User: How does a nanobody grip a surface that mixes greasy helical side chains with loops rich in glutamate? The target is the THUMP domain of a probable tRNA sulfurtransferase from Clostridium botulinum.

Target: NESIKRLSNVFGVSEVAVVDVVEIDMDSIKKSSLEKLIEAEGKTFKVSTNRANKNFEGNSTDISRDIGAYILSNYNDEMNVDVKTPDILINVEIRNKNAYVWSNK

Starting nanobody: EVQLVESGGGLVQAGGSLRLFCAASGFTVSSYIMAWLRQAPGKRREWVALILKDGDTIYAKSVKDRFTISRDNAKNTVSLQMNSLKPEDTAIYFCAKISGRNGLRASSWGQGTQVTVSS

Computed backbone of the complex, before any changes:
């Protein structure tokens, strides 16, 4: 999809990042999140979810946990979660029409 | 000792097809994310296809719907079916075992197999 966007106009921040635009389903979001991790360098990560779409099932904490568990299930103890100072922060924004996934390298 | 041996490369006309093979030893392919990467002359190495531990697949935008990664757990092999090939697909293709440490840079991969697509 359309993987390059300016963050400042979409999310109210002054930042440029490569953003994946994906379908609003957990499979698409999980796969995009894992793709961002594989492209990055680091040993630790955190998933941060903002659920702007209140019709999407689950709260932000549970969604982040599910994505994190998916990522960890694909690594053999080589990757760890660090909620304070992660090497890789994976951001997920769930809106009405699409979800957006990006990382701050 | 981890070893990955790629094969199946060659010269093909644009629009043609090739199937690449990766024989793995020293580890079980279903226990890791396995990838096909490519490196064109003067370009950085980039991933093109991933197969996850549970068998799910992820493709780079440039190859989606044209390339198919698959895994044969009994033979401990990974394959890449490449259809509708374009000159832009010309590269050395590598099979890789993805490490969590340092992403693609620290992954184990083989010597590669050359794919050349003529216009």

Model: It has to cover nonpolar groups while leaving polar ones a partner or access to water. Every structure here, and every gain, loss or lack of change, is a computed estimate rather than a measurement. Mutations are always in the binder, numbered sequentially rather than by an antibody scheme, and each variant is built on and compared with the incumbent, the best design so far.

User: What does Tyr32His + Arg105Tyr do?

Model: The pair is predicted to be harmless, with no gain, so the incumbent stays. In CDR1, Tyr32 only grazes target Asn76 and Glu78, while Arg105 in CDR3 forms a salt bridge with target Glu41. Neither replacement holds a steady contact, and the contacts don't explain why that is tolerated.

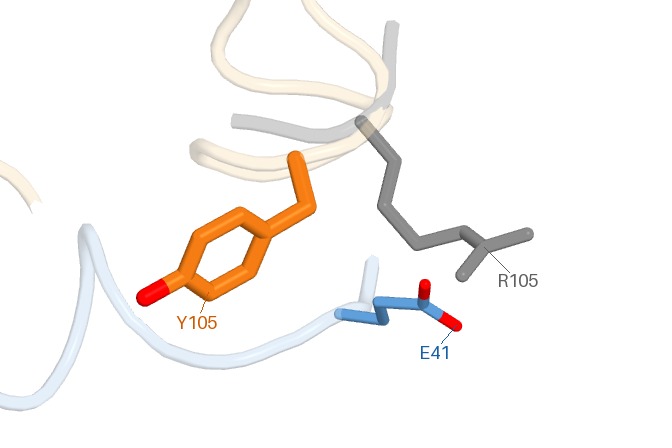
Arg105Tyr beside target Glu41, with the old side chain gray, the new one orange and target residues blue. These views use one predicted model apiece and draw its polar contacts as dashes; some don't hold up in repeat predictions, and the text doesn't count them.

User: And Tyr32Ala + Gly103Ser?

Model: This variant is predicted to bind more weakly. Gly103 in CDR3 lightly touches target Ile38 and Ala40 beforehand, but the variant cannot be placed reliably, so its contacts are unknown.

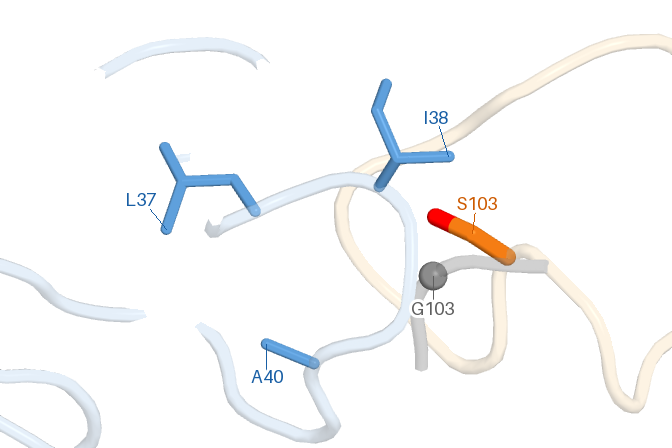
Gly103Ser near target Leu37, Ile38 and Ala40.

User: What about Ser31Gly in CDR1?

Model: Predicted binding is about the same, and serine stays. Both residues hydrogen-bond to target Asn76 through the backbone, which probably makes the side chain dispensable.

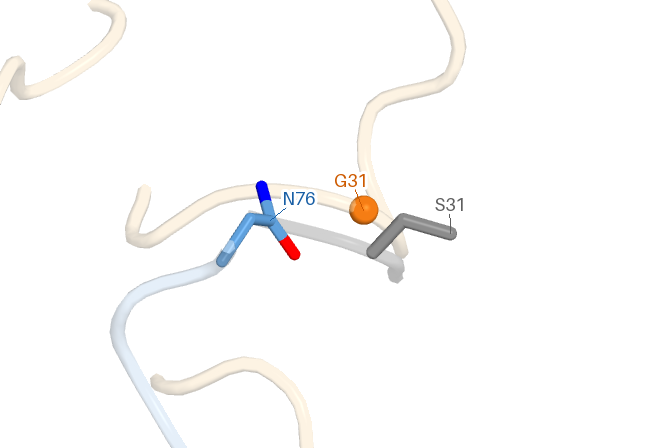
Ser31Gly beside target Asn76.

User: And Tyr32Ala alone?

Model: It is computed to be unfavorable. Alanine makes no steady contact, and although binder Ser99 gains a hydrogen bond to target Glu78, binder Ser31 loses its bond to target Asn76 and binder Ile33 leaves target Ile38. The ring may support its neighbors, a job histidine could also do.

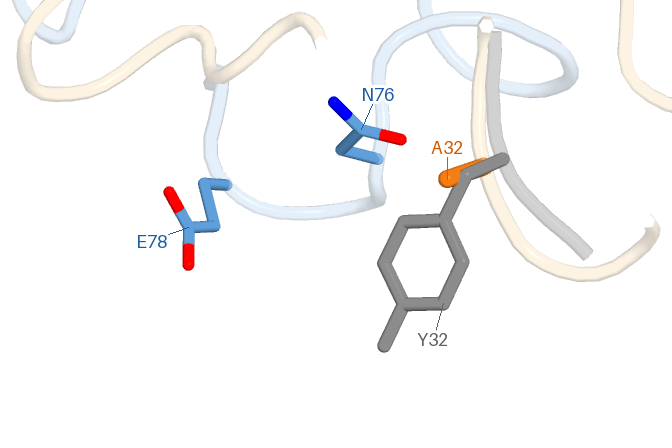
Tyr32Ala near target Asn76 and Glu78.

User: How does Ile33Leu + Asp54Asn fare?

Model: It is predicted to bind more tightly and becomes the incumbent. Ile33 in CDR1 rests against target Leu34, Ile38, Asn74 and Tyr75, whereas leucine keeps only Ile38. In CDR2, position 54 goes from grazing target Asn74 to a backbone hydrogen bond with it. Binder Asp56 also gains a bond to target Tyr70, and binder Arg101 meets target Glu78. Removing a negative charge may suit this acidic target, but neither mutation is isolated.

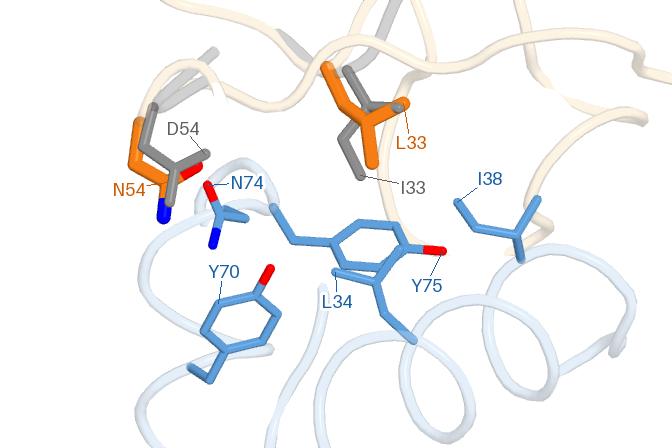
Ile33Leu + Asp54Asn among target Leu34, Ile38, Tyr70, Asn74 and Tyr75.

User: What about Leu52Met + Gly100Trp?

Model: The pair is predicted to be very harmful. Methionine keeps this CDR2 position against target Leu34, Tyr70 and Asn74. In CDR3, where glycine made only glancing contact, tryptophan presses on target Leu37, Tyr75 and Met79. The binder loses its Asn54 bond and Arg101 packing, so added bulk may displace the loops.

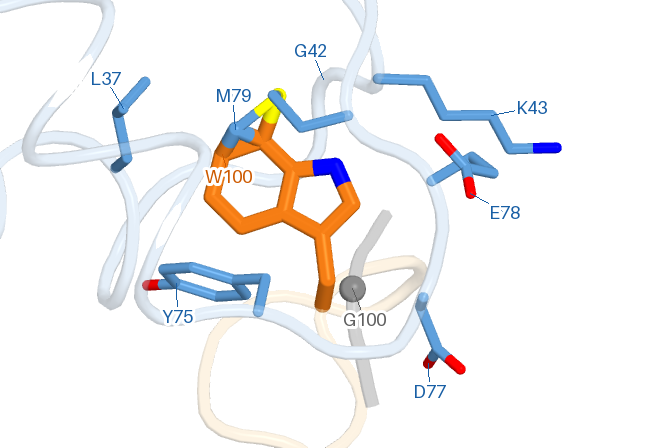
Gly100Trp near target Leu37, Tyr75, Glu78 and Met79.

User: And Gly100Leu by itself?

Model: It is predicted to bind more weakly. Leucine settles against target Tyr75 and Met79, but binder Arg101 again leaves target Glu78. Glycine's small size or flexibility seems worth more here than extra nonpolar contact.

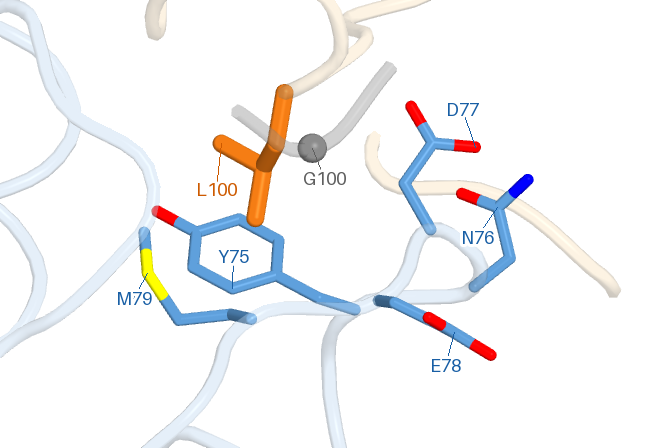
Gly100Leu near target Tyr75, Glu78 and Met79.

User: What happens with Leu33Ile + Leu52Gln?

Model: It is computed to be strongly unfavorable. Isoleucine trades target Ile38 for Leu34, Asn74 and Tyr75. Glutamine hydrogen-bonds to target Tyr70 and Asn74, yet binder Lys53 and Asn54 lose their backbone bonds to that asparagine. A polar group in leucine's place may disturb the loop's fit.

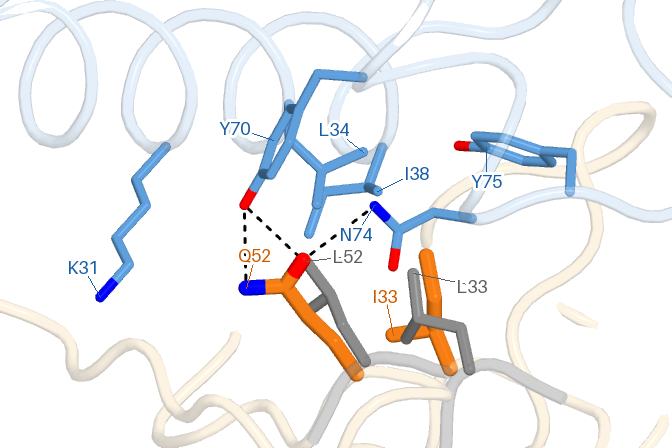
Leu33Ile + Leu52Gln among target Leu34, Ile38, Tyr70, Asn74 and Tyr75.

User: And Leu52Asn + Gly103Val?

Model: This variant is predicted to bind far more weakly. Valine gains packing and a backbone bond with target Ile38. Asparagine bonds to target Asn74 but gives up Leu34 and Tyr70, and the same CDR2 backbone bonds disappear. That repetition suggests polarity at binder position 52 is costly, though it never changes alone.

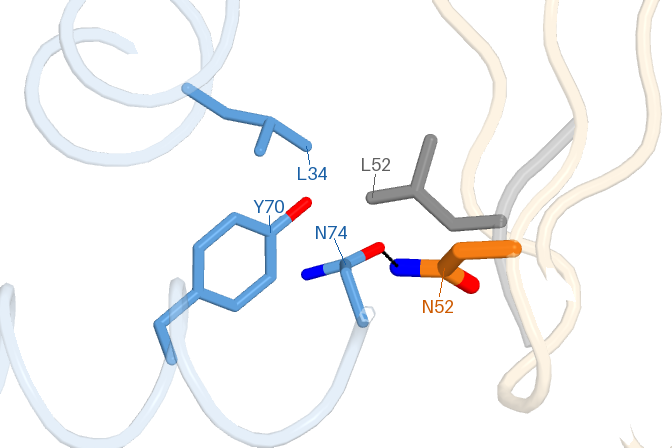
Leu52Asn beside target Leu34, Tyr70 and Asn74.

User: What does Ser107Ala in CDR3 do?

Model: It is predicted to be helpful and is carried forward. Neither residue steadily touches the target, so the effect is presumably indirect, perhaps through loop shape. Binder Asn102 and Lys53 gain hydrogen bonds to the backbones of target Gly42 and Tyr75, respectively, while binder Leu33 loosens from target Ile38.

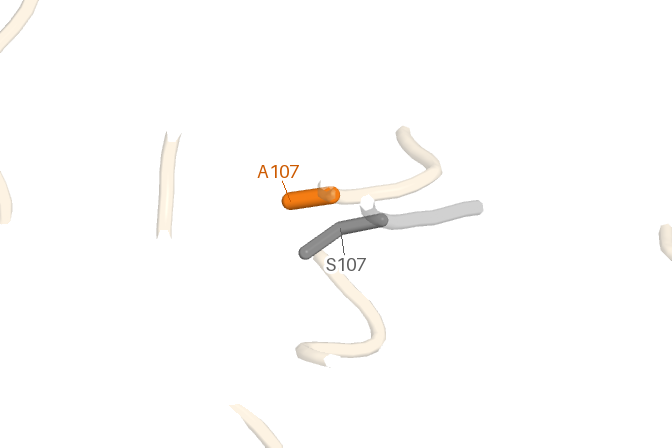
Ser107Ala, with no target residue close enough to draw.

User: How about Asn54Leu?

Model: It is computed to be neutral, so asparagine remains. Leucine keeps the backbone bond to target Asn74 and adds packing there and on Ser73, but lost hydrogen bonds from binder Lys53 may offset that.

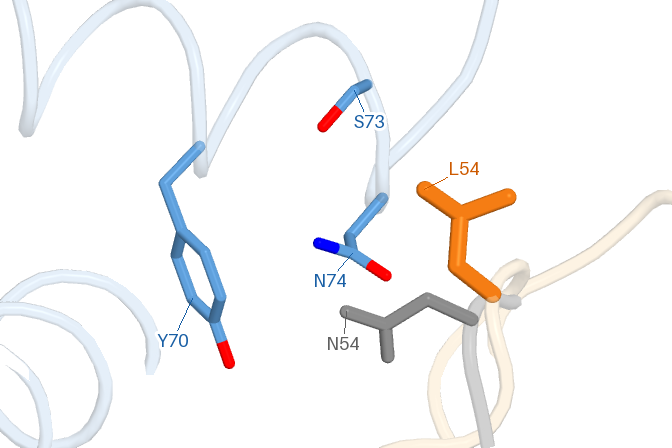
Asn54Leu near target Tyr70, Ser73 and Asn74.

User: And Tyr32Leu + Ile58Asp?

Model: Together they are predicted to be harmful. Leucine lies against target Asn76, as tyrosine does in the incumbent. Position 58 in CDR2 still meets target Lys31 and Glu35, but now puts a negative charge beside that glutamate, and binder Asp56 loses its hold on target Lys31 and Tyr70. Repulsion and the missing ring could both contribute.

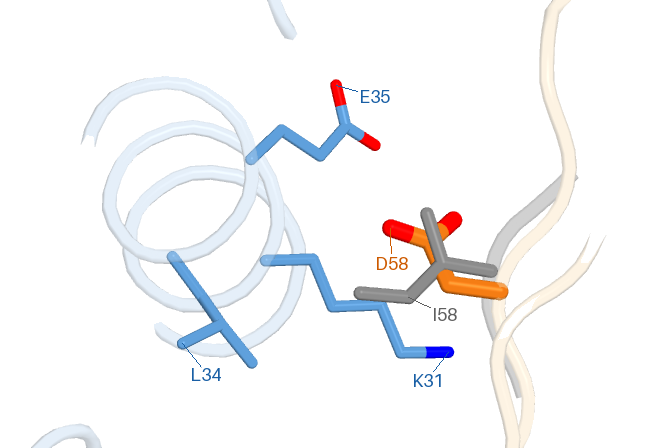
Ile58Asp beside target Lys31, Leu34 and Glu35.

User: What about Arg105Ser?

Model: The variant is predicted to bind much more weakly. A hydrogen bond replaces arginine's salt bridge and packing with target Glu41, and binder Asn54 and Asp56 lose hydrogen bonds too. Since tyrosine is tolerated here in an earlier pair, size may matter as well as charge.

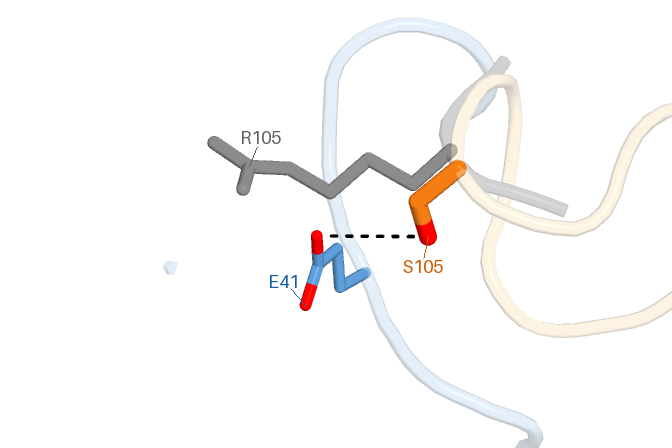
Arg105Ser beside target Glu41.

User: And Lys53Gln + Asn54His?

Model: This is computed to be highly unfavorable. Both original residues bond through their backbones to target Asn74, and lysine also engages Tyr75. The replacements merely brush target Ser73 and Asn74, suggesting that even backbone bonds depend on suitable side chains.

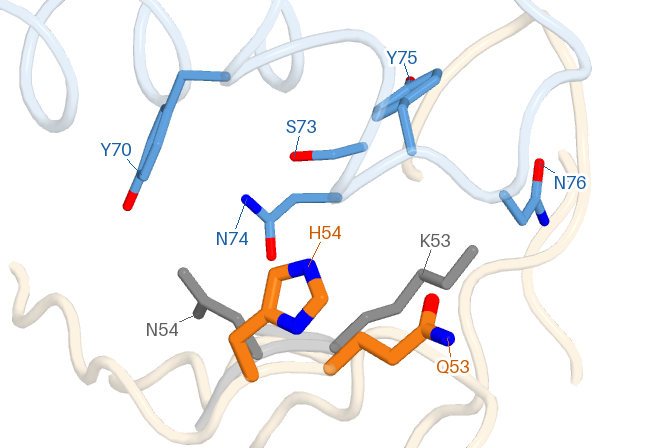
Lys53Gln + Asn54His near target Ser73, Asn74 and Tyr75.

User: How does Leu33Ile + Leu104Gly fare?

Model: The pair is computed to be favorable and gives the new incumbent. Isoleucine rests on target Asn74 and Tyr75, which leucine only skims. In CDR3, position 104 moves its backbone bond from target Ile38 to Glu39. Binder Arg105 now lies against that glutamate, though binder Trp47 loses its bond to it, and binder Ile98 reaches target Tyr75. Glycine may let the loop resettle, but the credit cannot be divided.

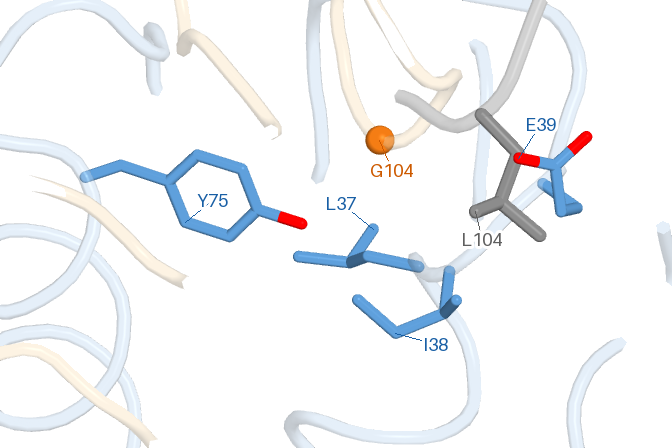
Leu104Gly near target Ile38 and Glu39, with the old binder overlaid on the new pose.

User: What about Gly103Leu + Arg105Gln?

Model: It is predicted to be severely harmful. Leucine lodges against target Leu37, Tyr75 and Met79, where glycine makes little contact, while glutamine loses arginine's packing on target Glu39. The binder shifts and its Gly104 backbone bond disappears, perhaps through crowding, loss of arginine or both.

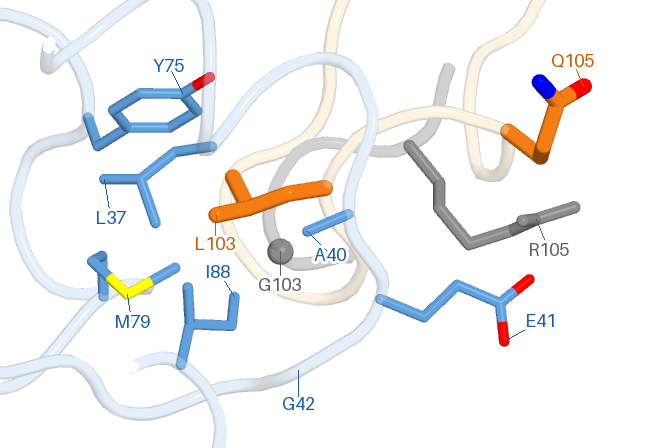
Gly103Leu + Arg105Gln near target Leu37, Glu41, Tyr75 and Met79.

User: And Gly104Leu + Arg105Pro?

Model: This one is predicted to bind more weakly. Both positions leave target Glu39, leucine for Ile38 and proline for Glu41, and binder Ile98 loses target Tyr75. A stiffer backbone may prevent the incumbent's loop arrangement.

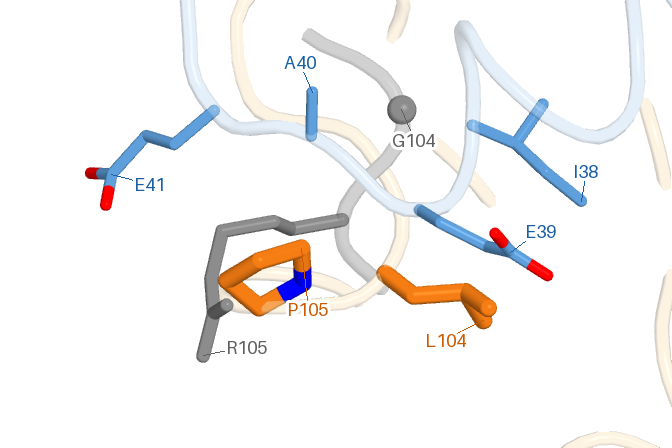
Gly104Leu + Arg105Pro near target Ile38, Glu39 and Glu41, with the old binder overlaid on the new pose.

User: What does Lys53Val + Asp56Tyr do?

Model: It is computed to be very unfavorable. The original CDR2 residues hydrogen-bond to target Asn74, Asn76 and Tyr70. Losing those bonds is a plausible cause, but there is no dependable model of the new contacts.

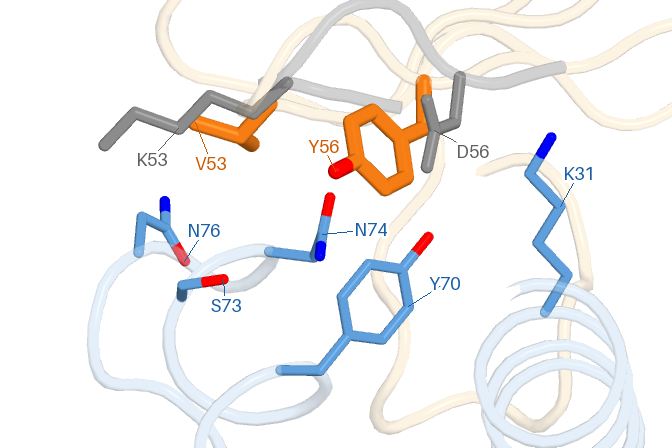
Lys53Val + Asp56Tyr near target Lys31, Tyr70, Asn74 and Asn76.

User: Which design comes out best, and what does this target want?

Model: The best carries Asp54Asn + Leu104Gly + Ser107Ala, with position 33 back to isoleucine. It is predicted to bind far more tightly than the start, with a confidently modelled interface.

Final nanobody: EVQLVESGGGLVQAGGSLRLFCAASGFTVSSYIMAWLRQAPGKRREWVALILKNGDTIYAKSVKDRFTISRDNAKNTVSLQMNSLKPEDTAIYFCAKISGRNGGRAASWGQGTQVTVSS

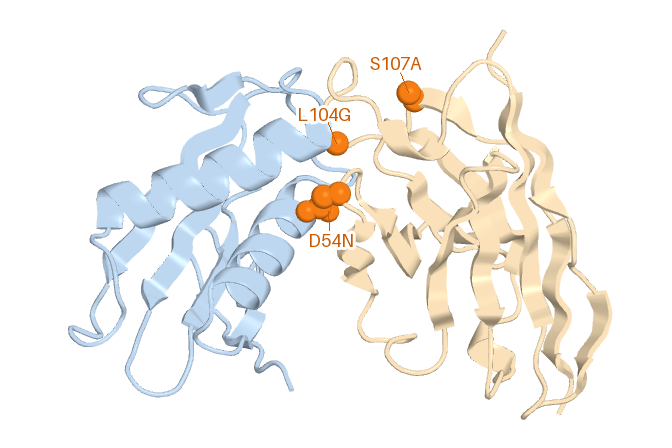
The final complex, with the target pale blue, the binder pale orange and side chains that differ from the start as orange spheres.

The predictions favor a CDR2 fitted around target Asn74: nonpolar Leu52, Lys53 and a neutral residue such as asparagine at 54, the latter two bonding through their backbones. Nearby, binder Asp56 bonds to target Tyr70, binder Ile58 covers target Lys31 and Glu35, and binder Ile33 meets target Tyr75, with a ring preferred at position 32. In CDR3 they favor glycine at 100, 103 and 104, alanine at 107, and long arginines at 101 and 105 against target Glu78 and Glu39.

They disfavor polar residues at binder position 52, an acid at 58, serine at 105 and bulky CDR3 additions against target Tyr75 and Met79, though several of these lessons rest on paired mutations. New contacts seldom seem to repay the loss of existing backbone hydrogen bonds.